A minibinder against epoxyqueuosine reductase

The surface this binder covers is a patchwork of helices, strands and loops, where aromatic side chains lie among charged and polar ones. It belongs to epoxyqueuosine reductase from Eubacteriales, possibly represented here by a single domain. The 81-residue binder meets it with its first helix, its third helix and a C-terminal loop. All structures and changes in binding described here come from computation, not experiment.

Target sequence: MDKEELRNKIKKLGVDLCGFGSVERMNSAPEGFRPRDVLPESKTVISFAIASPFGALKSTSPHPYTRIRNSISDKLNSISLDVCLLLEKEGYLAIPIPIENVFDEKTGRFRSIISIKHAAQAAGIGTIGRNSLLITPEYGSLVWLGAVLTDADIESDPLLDELCRSCDLCVKACPVNALEKEELDQKKCSSYCSGEVGGKWAIICHACRDVCPKLLGEDRSWRE

Starting binder: GRQEQLEFIFFYLDEAEKQLPGDPELQQFRRQFERIRDRSERGQFPSDGAFQQEFNQLARQFQAFMDRNAPGFNMQMNPHQ

Computed backbone of the complex, before any changes:
Amino acid sequence: MDKEELRNKIKKLGVDLCGFGSVERMNSAPEGFRPRDVLPESKTVISFAIASPFGALKSTSPHPYTRIRNSISDKLNSISLDVCLLLEKEGYLAIPIPIENVFDEKTGRFRSIISIKHAAQAAGIGTIGRNSLLITPEYGSLVWLGAVLTDADIESDPLLDELCRSCDLCVKACPVNALEKEELDQKKCSSYCSGEVGGKWAIICHACRDVCPKLLGEDRSWRE
Amino acid sequence: GRQEQLEFIFFYLDEAEKQLPGDPELQQFRRQFERIRDRSERGQFPSDGAFQQEFNQLARQFQAFMDRNAPGFNMQMNPHQ
């Protein structure tokens, strides 16, 4: 299977970025959350991203950001199915990685079956910054991610050097100090950053995105 | 451990309250997890396996309840995905 032809087909499904990584690049993941723990035959993780409209961050209402995030997540789940179908027509095994969290009996937590942002890093489309978001060169950190596992042996894209400048602006901007330690304190963040606004659930905080110098990428900087 | 799992489940129950404020079944799940916590603190499980079996069964019931009553709840819990 031609790698660049496959990349173009996947991008035509409606993603802005697509990358390929050997599942072995994810061997540092906790046991039970590695690609081969989920699909033993897997050789390649395929990562893809959709850039969020910048306008999502400019509304005085939290509802457009929330709608965009949820709609892009639904789109990524749909595209992951299409990627799997494309691969199966070529004779390969493939599974989508659901965007939604599921209950994991080993840890007693709701989480993804594999880390989608670490998959994106392993596939060479970005690096995880100090604000715990994936940063891409082309679209910055204002992206949402999906993934597929496959037994297709696709040449890995090169890993990227760290894109985060370690400036700590996101740490200082966090209203609940959820980034004070190296790892995101997800409970602090989630408890503050969402709630009911106008009778509807919304994400009301994106301060760590807003202050990051890597918020926008190369492909959107021409408009600034 | 047990304490970390209980801390996360009560966090998830708090997040679920944002979607289903005052829901009587949700309040029943909270009371059931509180009873598990209280029994664990009093050493009333014969093994870690016995605790884990009861905790997991209730957590699966809670997940199924949220899937039926607040679709998308699990997507909405992680703004840093």

Every mutation is in the binder. Each variant is built on, and compared with, the working design, meaning the best one so far.

What happens when p.Gln19Arg, in the first helix, joins p.Asn74Trp, in the C-terminal loop? Predicted affinity increases, and both mutations enter the working design. Arg19 rests against target Trp201, as the glutamine did. Trp74 keeps the asparagine's target neighbours, Asn101 and Phe110, and hydrogen-bonds to Asn101 backbone to backbone. Arginine and tryptophan both suit aromatic partners, but their contributions cannot be separated here.

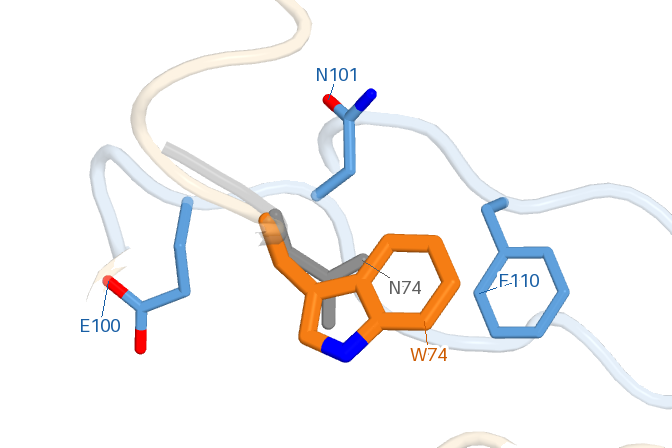
The p.Asn74Trp site, with the old side chain in gray, the new one in orange, and target Glu100, Asn101 and Phe110 in blue. Here and below, any dashes link polar atoms that lie close in one sampled model; the text counts only contacts that most of the models share.

How does p.Arg19Ala fare alongside p.Ala59Asp, in the third helix? Computed binding goes down sharply, and the binder can no longer be placed reliably. Previously, Arg19 lay against target Trp201 and Ala59 against target Phe103. Shortening the first or putting a charge beside a nonpolar ring could each be costly, though the uncertain structure cannot settle this.

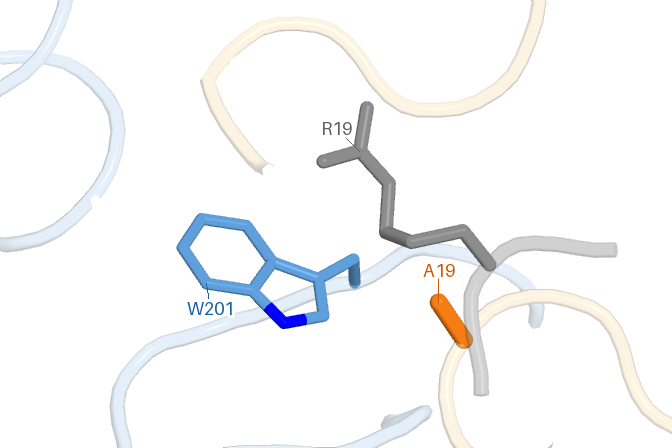
The p.Arg19Ala site with target Trp201.

What does p.Gln76Asp do in the loop? Predicted affinity is essentially unchanged, so Gln76 stays. The glutamine touches target Asn70 and Trp201, while the aspartate keeps Trp201 and trades Asn70 for a salt bridge with target Arg69. The new charge pair may only repay the lost contact and the cost of shedding water.

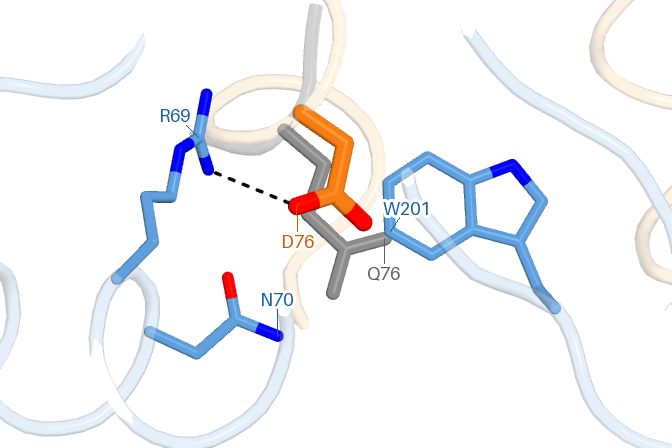
The p.Gln76Asp site with target Arg69, Asn70 and Trp201.

What follows from combining p.Tyr12Leu and p.Ala59Phe, one in each contacting helix? The pair is predicted to destabilize the complex severely, leaving no trustworthy binding arrangement. In the working design, Tyr12 leans on target Phe110 and hydrogen-bonds to its backbone, which a leucine side chain cannot do. Phenylalanine may also be too large for the space beside target Phe103. Neither explanation is tested alone.

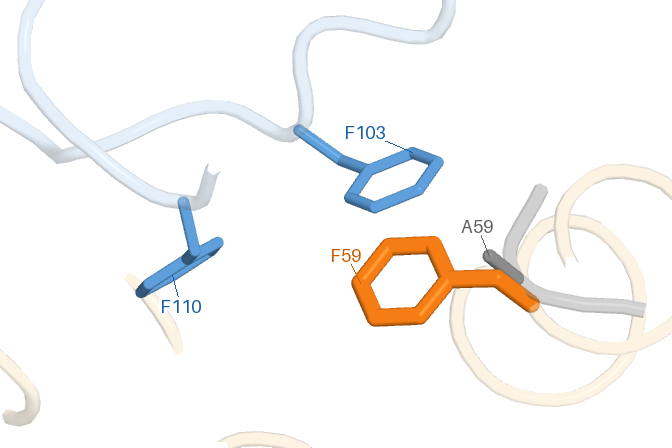
The p.Ala59Phe site with target Phe103 and Phe110.

What is the effect of p.Lys18Leu, late in the first helix? The modelled interaction gets much weaker. Lys18 hydrogen-bonds to the backbone of target Ser190, Ser191 and Ser194, whereas leucine only grazes Gly195. Binder Phe11 and Arg19 also lose contacts, with target Lys187 and Trp201 respectively. The lysine's amino group probably anchors this helix among backbone oxygens, something a hydrocarbon cannot do.

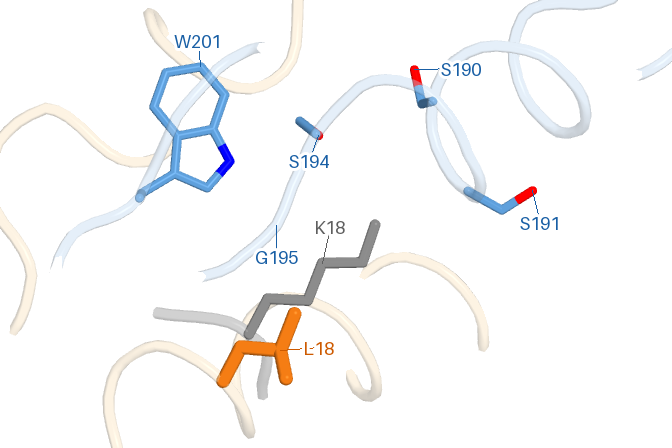
The p.Lys18Leu site with target Ser190, Ser191, Ser194, Gly195 and Trp201.

How do p.Glu4Asp, p.Arg60Ser, p.Phe62Tyr and p.His80Tyr perform together? Predicted affinity decreases. The shorter side chains at binder positions 4 and 60 give up salt bridges to target Arg109 and Glu105, respectively. Tyr62 remains at the fringe of target Phe110. Tyr80 leaves the histidine's niche among target Asn131, Ser132, Leu133, Leu184 and Cys208 and meets Lys117 instead. Any of these losses could contribute.

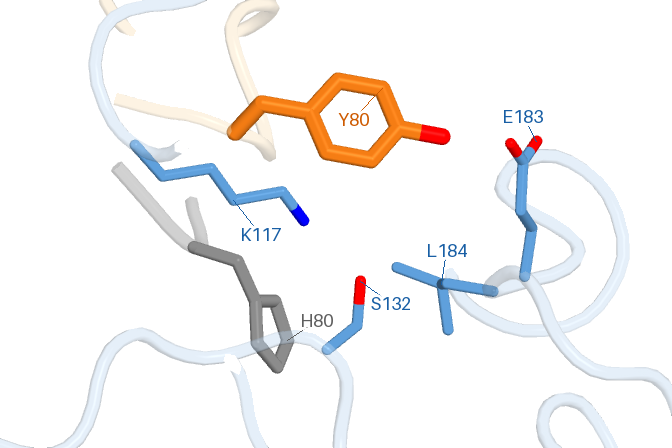
The p.His80Tyr site, with the old binder laid onto the new pose, and target Lys117, Ser132, Glu183 and Leu184.

What comes of p.Phe8Asp, in the first helix? Computed binding goes up, and Asp8 is carried forward. The phenylalanine sat against two positively charged target residues, Arg109 and Lys187, and the aspartate forms salt bridges with both. Although binder Glu7 loses its own bridge to Lys187, a negative charge appears to suit this spot better than an aromatic ring.

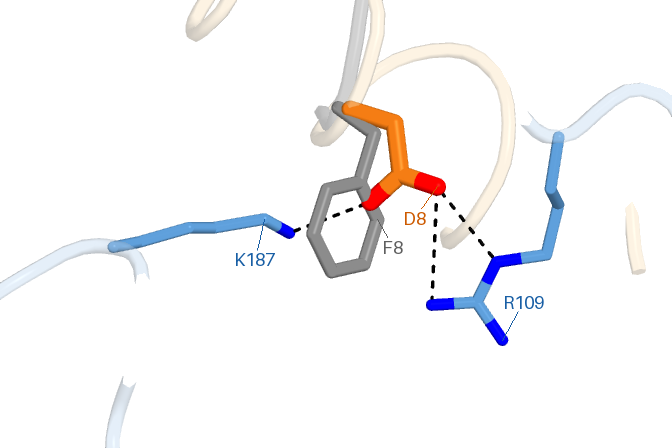
The p.Phe8Asp site with target Arg109 and Lys187.

Where do p.Phe11Tyr, p.Glu15Arg, p.Ala59Asn and p.Met75Ile take the design? Predicted affinity falls steeply. Tyr11 adds a hydrogen bond to target Ser190, and Arg15 lies closer to that serine than the glutamate did. Asn59 reaches target Phe110 as well as Phe103, while Ile75 exchanges target Glu100 for Ile99 and more contact with Arg69. Elsewhere, binder Ile9, Tyr12 and Arg60 lose interactions, so the local additions may disturb the wider fit. No single mutation can be blamed.

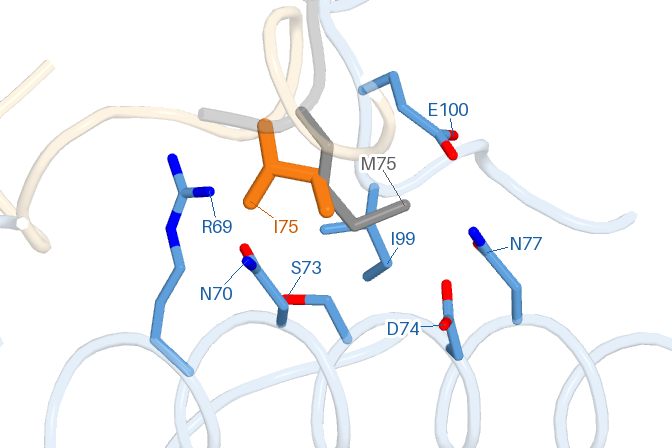
The p.Met75Ile site with target Arg69, Ser73, Ile99 and Glu100.

What results from p.Glu7Asp with p.Met75Arg? Computed binding holds about level, and neither is kept at this point. Either acid at binder position 7 only brushes target Lys187. Arg75 retains the methionine's backbone hydrogen bond to target Arg69 and adds salt bridges to target Asp74 and Glu100. Its charge also comes close to that of Arg69, which may offset the attraction.

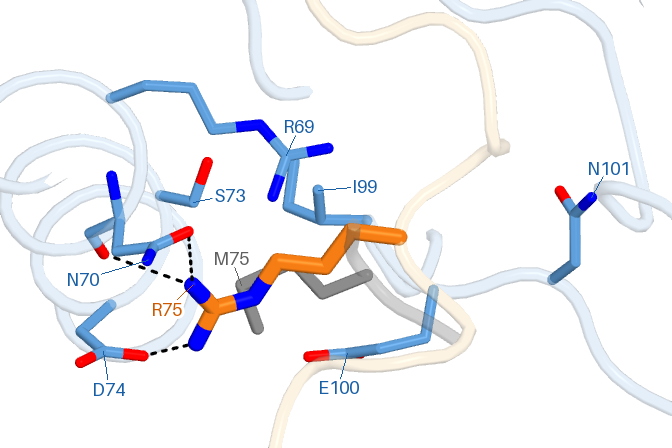
The p.Met75Arg site with target Arg69, Asp74 and Glu100.

And if p.Met75Arg comes with p.Pro21Arg, p.Gln57Arg and p.Asn78Ala? This combination is predicted to stabilize the complex, and all four join the working design. Arg75 again bridges target Asp74 and Glu100, now without the close approach to Arg69's charge. Ala78 drops the asparagine's hydrogen bond to target Asn101 but keeps the backbone bond to Arg69. Arg21 just reaches target Glu196, Arg57 has no persistent partner, and binder His80 settles back among target Leu133, Leu184 and Cys208. The loop may sit better overall, but the gain belongs to the set.

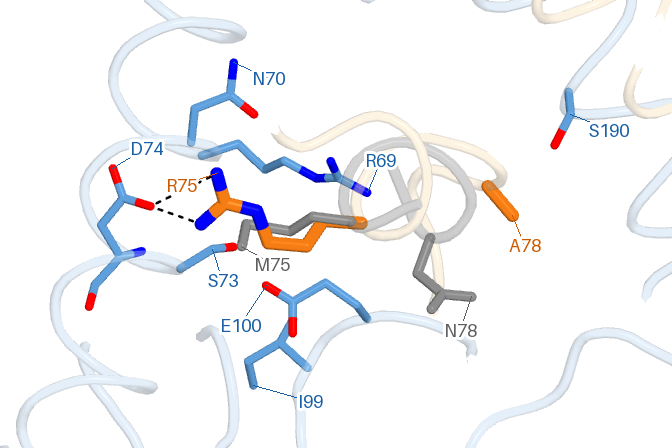
The p.Met75Arg and p.Asn78Ala sites with target Arg69, Asp74, Ile99 and Glu100.

How does the complex respond to p.Asp8Asn, p.Lys18Leu, p.Met77Phe and p.Ala78His? The modelled interaction becomes far weaker. Asn8 still touches target Arg109 but forms neither salt bridge, and Leu18 abandons the three target serines. Phe77 gains a backbone hydrogen bond to target Gln186, while His78 swaps its bond to Arg69 for one to Asn101. Since p.Lys18Leu was very costly alone, it is a likely contributor.

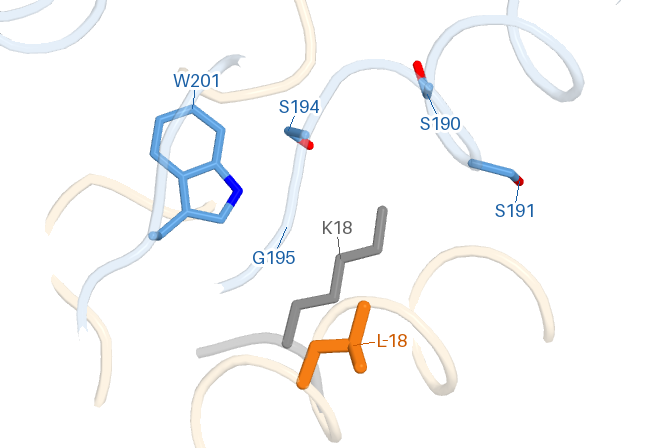
The p.Lys18Leu site with target Ser190, Ser191, Ser194, Gly195 and Trp201.

What does pairing p.Glu7Asp with p.Tyr12Asn do? Predicted affinity hardly moves, and the working design stands. Asp7 remains marginal to target Lys187. Asn12 loses the tyrosine's hydrogen bond and most of its contact with target Phe110. Binder Asp8 takes up a bond to that backbone while giving up both salt bridges. This rearrangement may compensate, though the contacts do not fully explain the tolerance. Tyr12 seems replaceable, which casts more suspicion on p.Ala59Phe in the earlier pair.

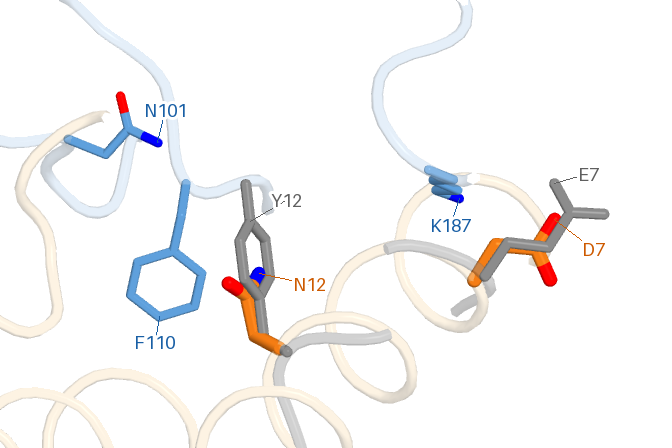
The p.Tyr12Asn and p.Glu7Asp sites with target Asn101, Phe110 and Lys187.

What about reversing a charge with p.Asp8Lys? Computed binding goes down by a wide margin. The salt bridges to target Arg109 and Lys187 vanish, and the lysine sits near the like charge of Arg109. Because the previous variant lost those bridges at little predicted cost, repulsion is probably an important part of this result.

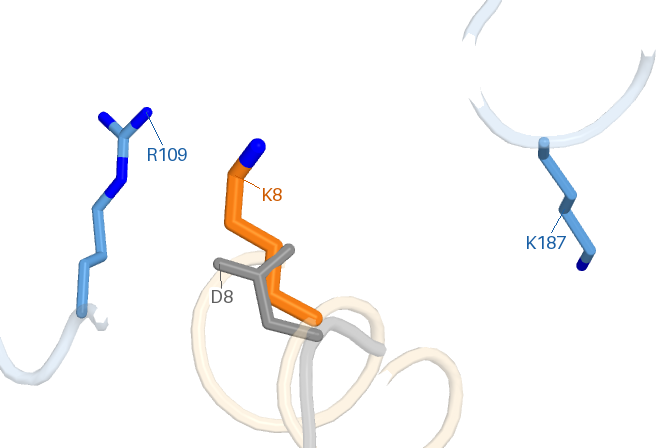
The p.Asp8Lys site with target Arg109 and Lys187.

How does p.Glu15Tyr, in the first helix, turn out? It is predicted to destabilize the complex greatly. The glutamate only skims target Ser190, Ser191 and Ser194, whereas the tyrosine hydrogen-bonds to Ser194 and Trp201. However, binder Lys18 loses its bond to the Ser190 backbone and several interactions with Ser194. The bulky ring seems to displace a more valuable neighbour.

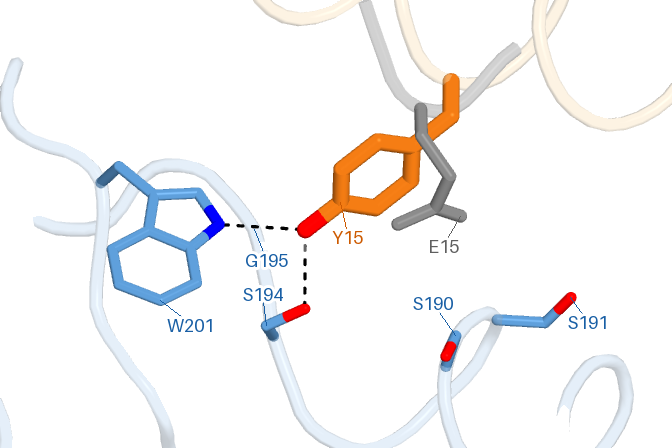
The p.Glu15Tyr site with target Ser190, Ser191, Ser194 and Trp201.

What happens with p.Phe55Leu, in the third helix? Predicted affinity decreases markedly. Phe55 lies against target Phe103 and Gly108, but leucine keeps only a faint contact with the glycine. Binder Asn56 and Arg60 also lose interactions with target Glu105. The ring's reach and flat face probably help seat this helix in a way that a smaller hydrophobic group cannot.

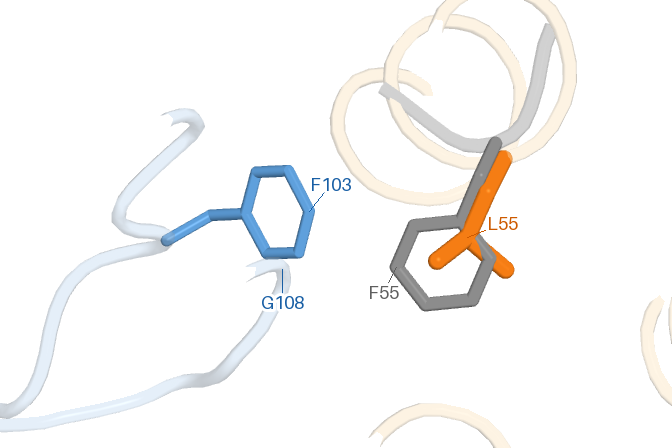
The p.Phe55Leu site with target Phe103 and Gly108.

The best design overall carries p.Phe8Asp, p.Gln19Arg, p.Pro21Arg, p.Gln57Arg, p.Asn74Trp, p.Met75Arg and p.Asn78Ala. Its computed binding is far stronger than that of the starting design, and its interface is predicted with confidence.

Final binder: GRQEQLEDIFFYLDEAEKRLRGDPELQQFRRQFERIRDRSERGQFPSDGAFQQEFNRLARQFQAFMDRNAPGFWRQMAPHQ

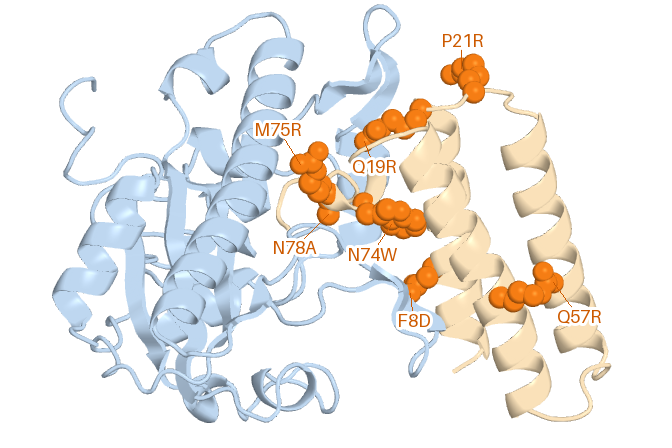
The final complex, with the target in pale blue, the binder in pale orange, and side chains that differ from the start as orange spheres.

What, then, does this target want? The predictions most clearly favor three binder features, each tested by a single mutation: an acid at position 8 facing target Arg109 and Lys187, lysine at 18 bonding to the backbone of target Ser190, Ser191 and Ser194, and an aromatic ring at 55 against target Phe103 and Gly108.

With less certainty, because the mutations came in groups, they favor Arg19 beside target Trp201, Trp74 beside target Phe110, and Arg75, accompanied by Ala78, toward target Asp74 and Glu100. They also support keeping Arg60 near target Glu105, His80 in its niche, and a small side chain at 59, since all three larger replacements there came in variants with much weaker predicted binding. Binder positions 7, 12 and 76 tolerate some polar substitutions.

The predictions argue against a positive charge at binder position 8, leucine at 18 or 55, and a bulky ring at 15. An added hydrogen bond or salt bridge is expected to help only if it is worth more than the contacts it displaces.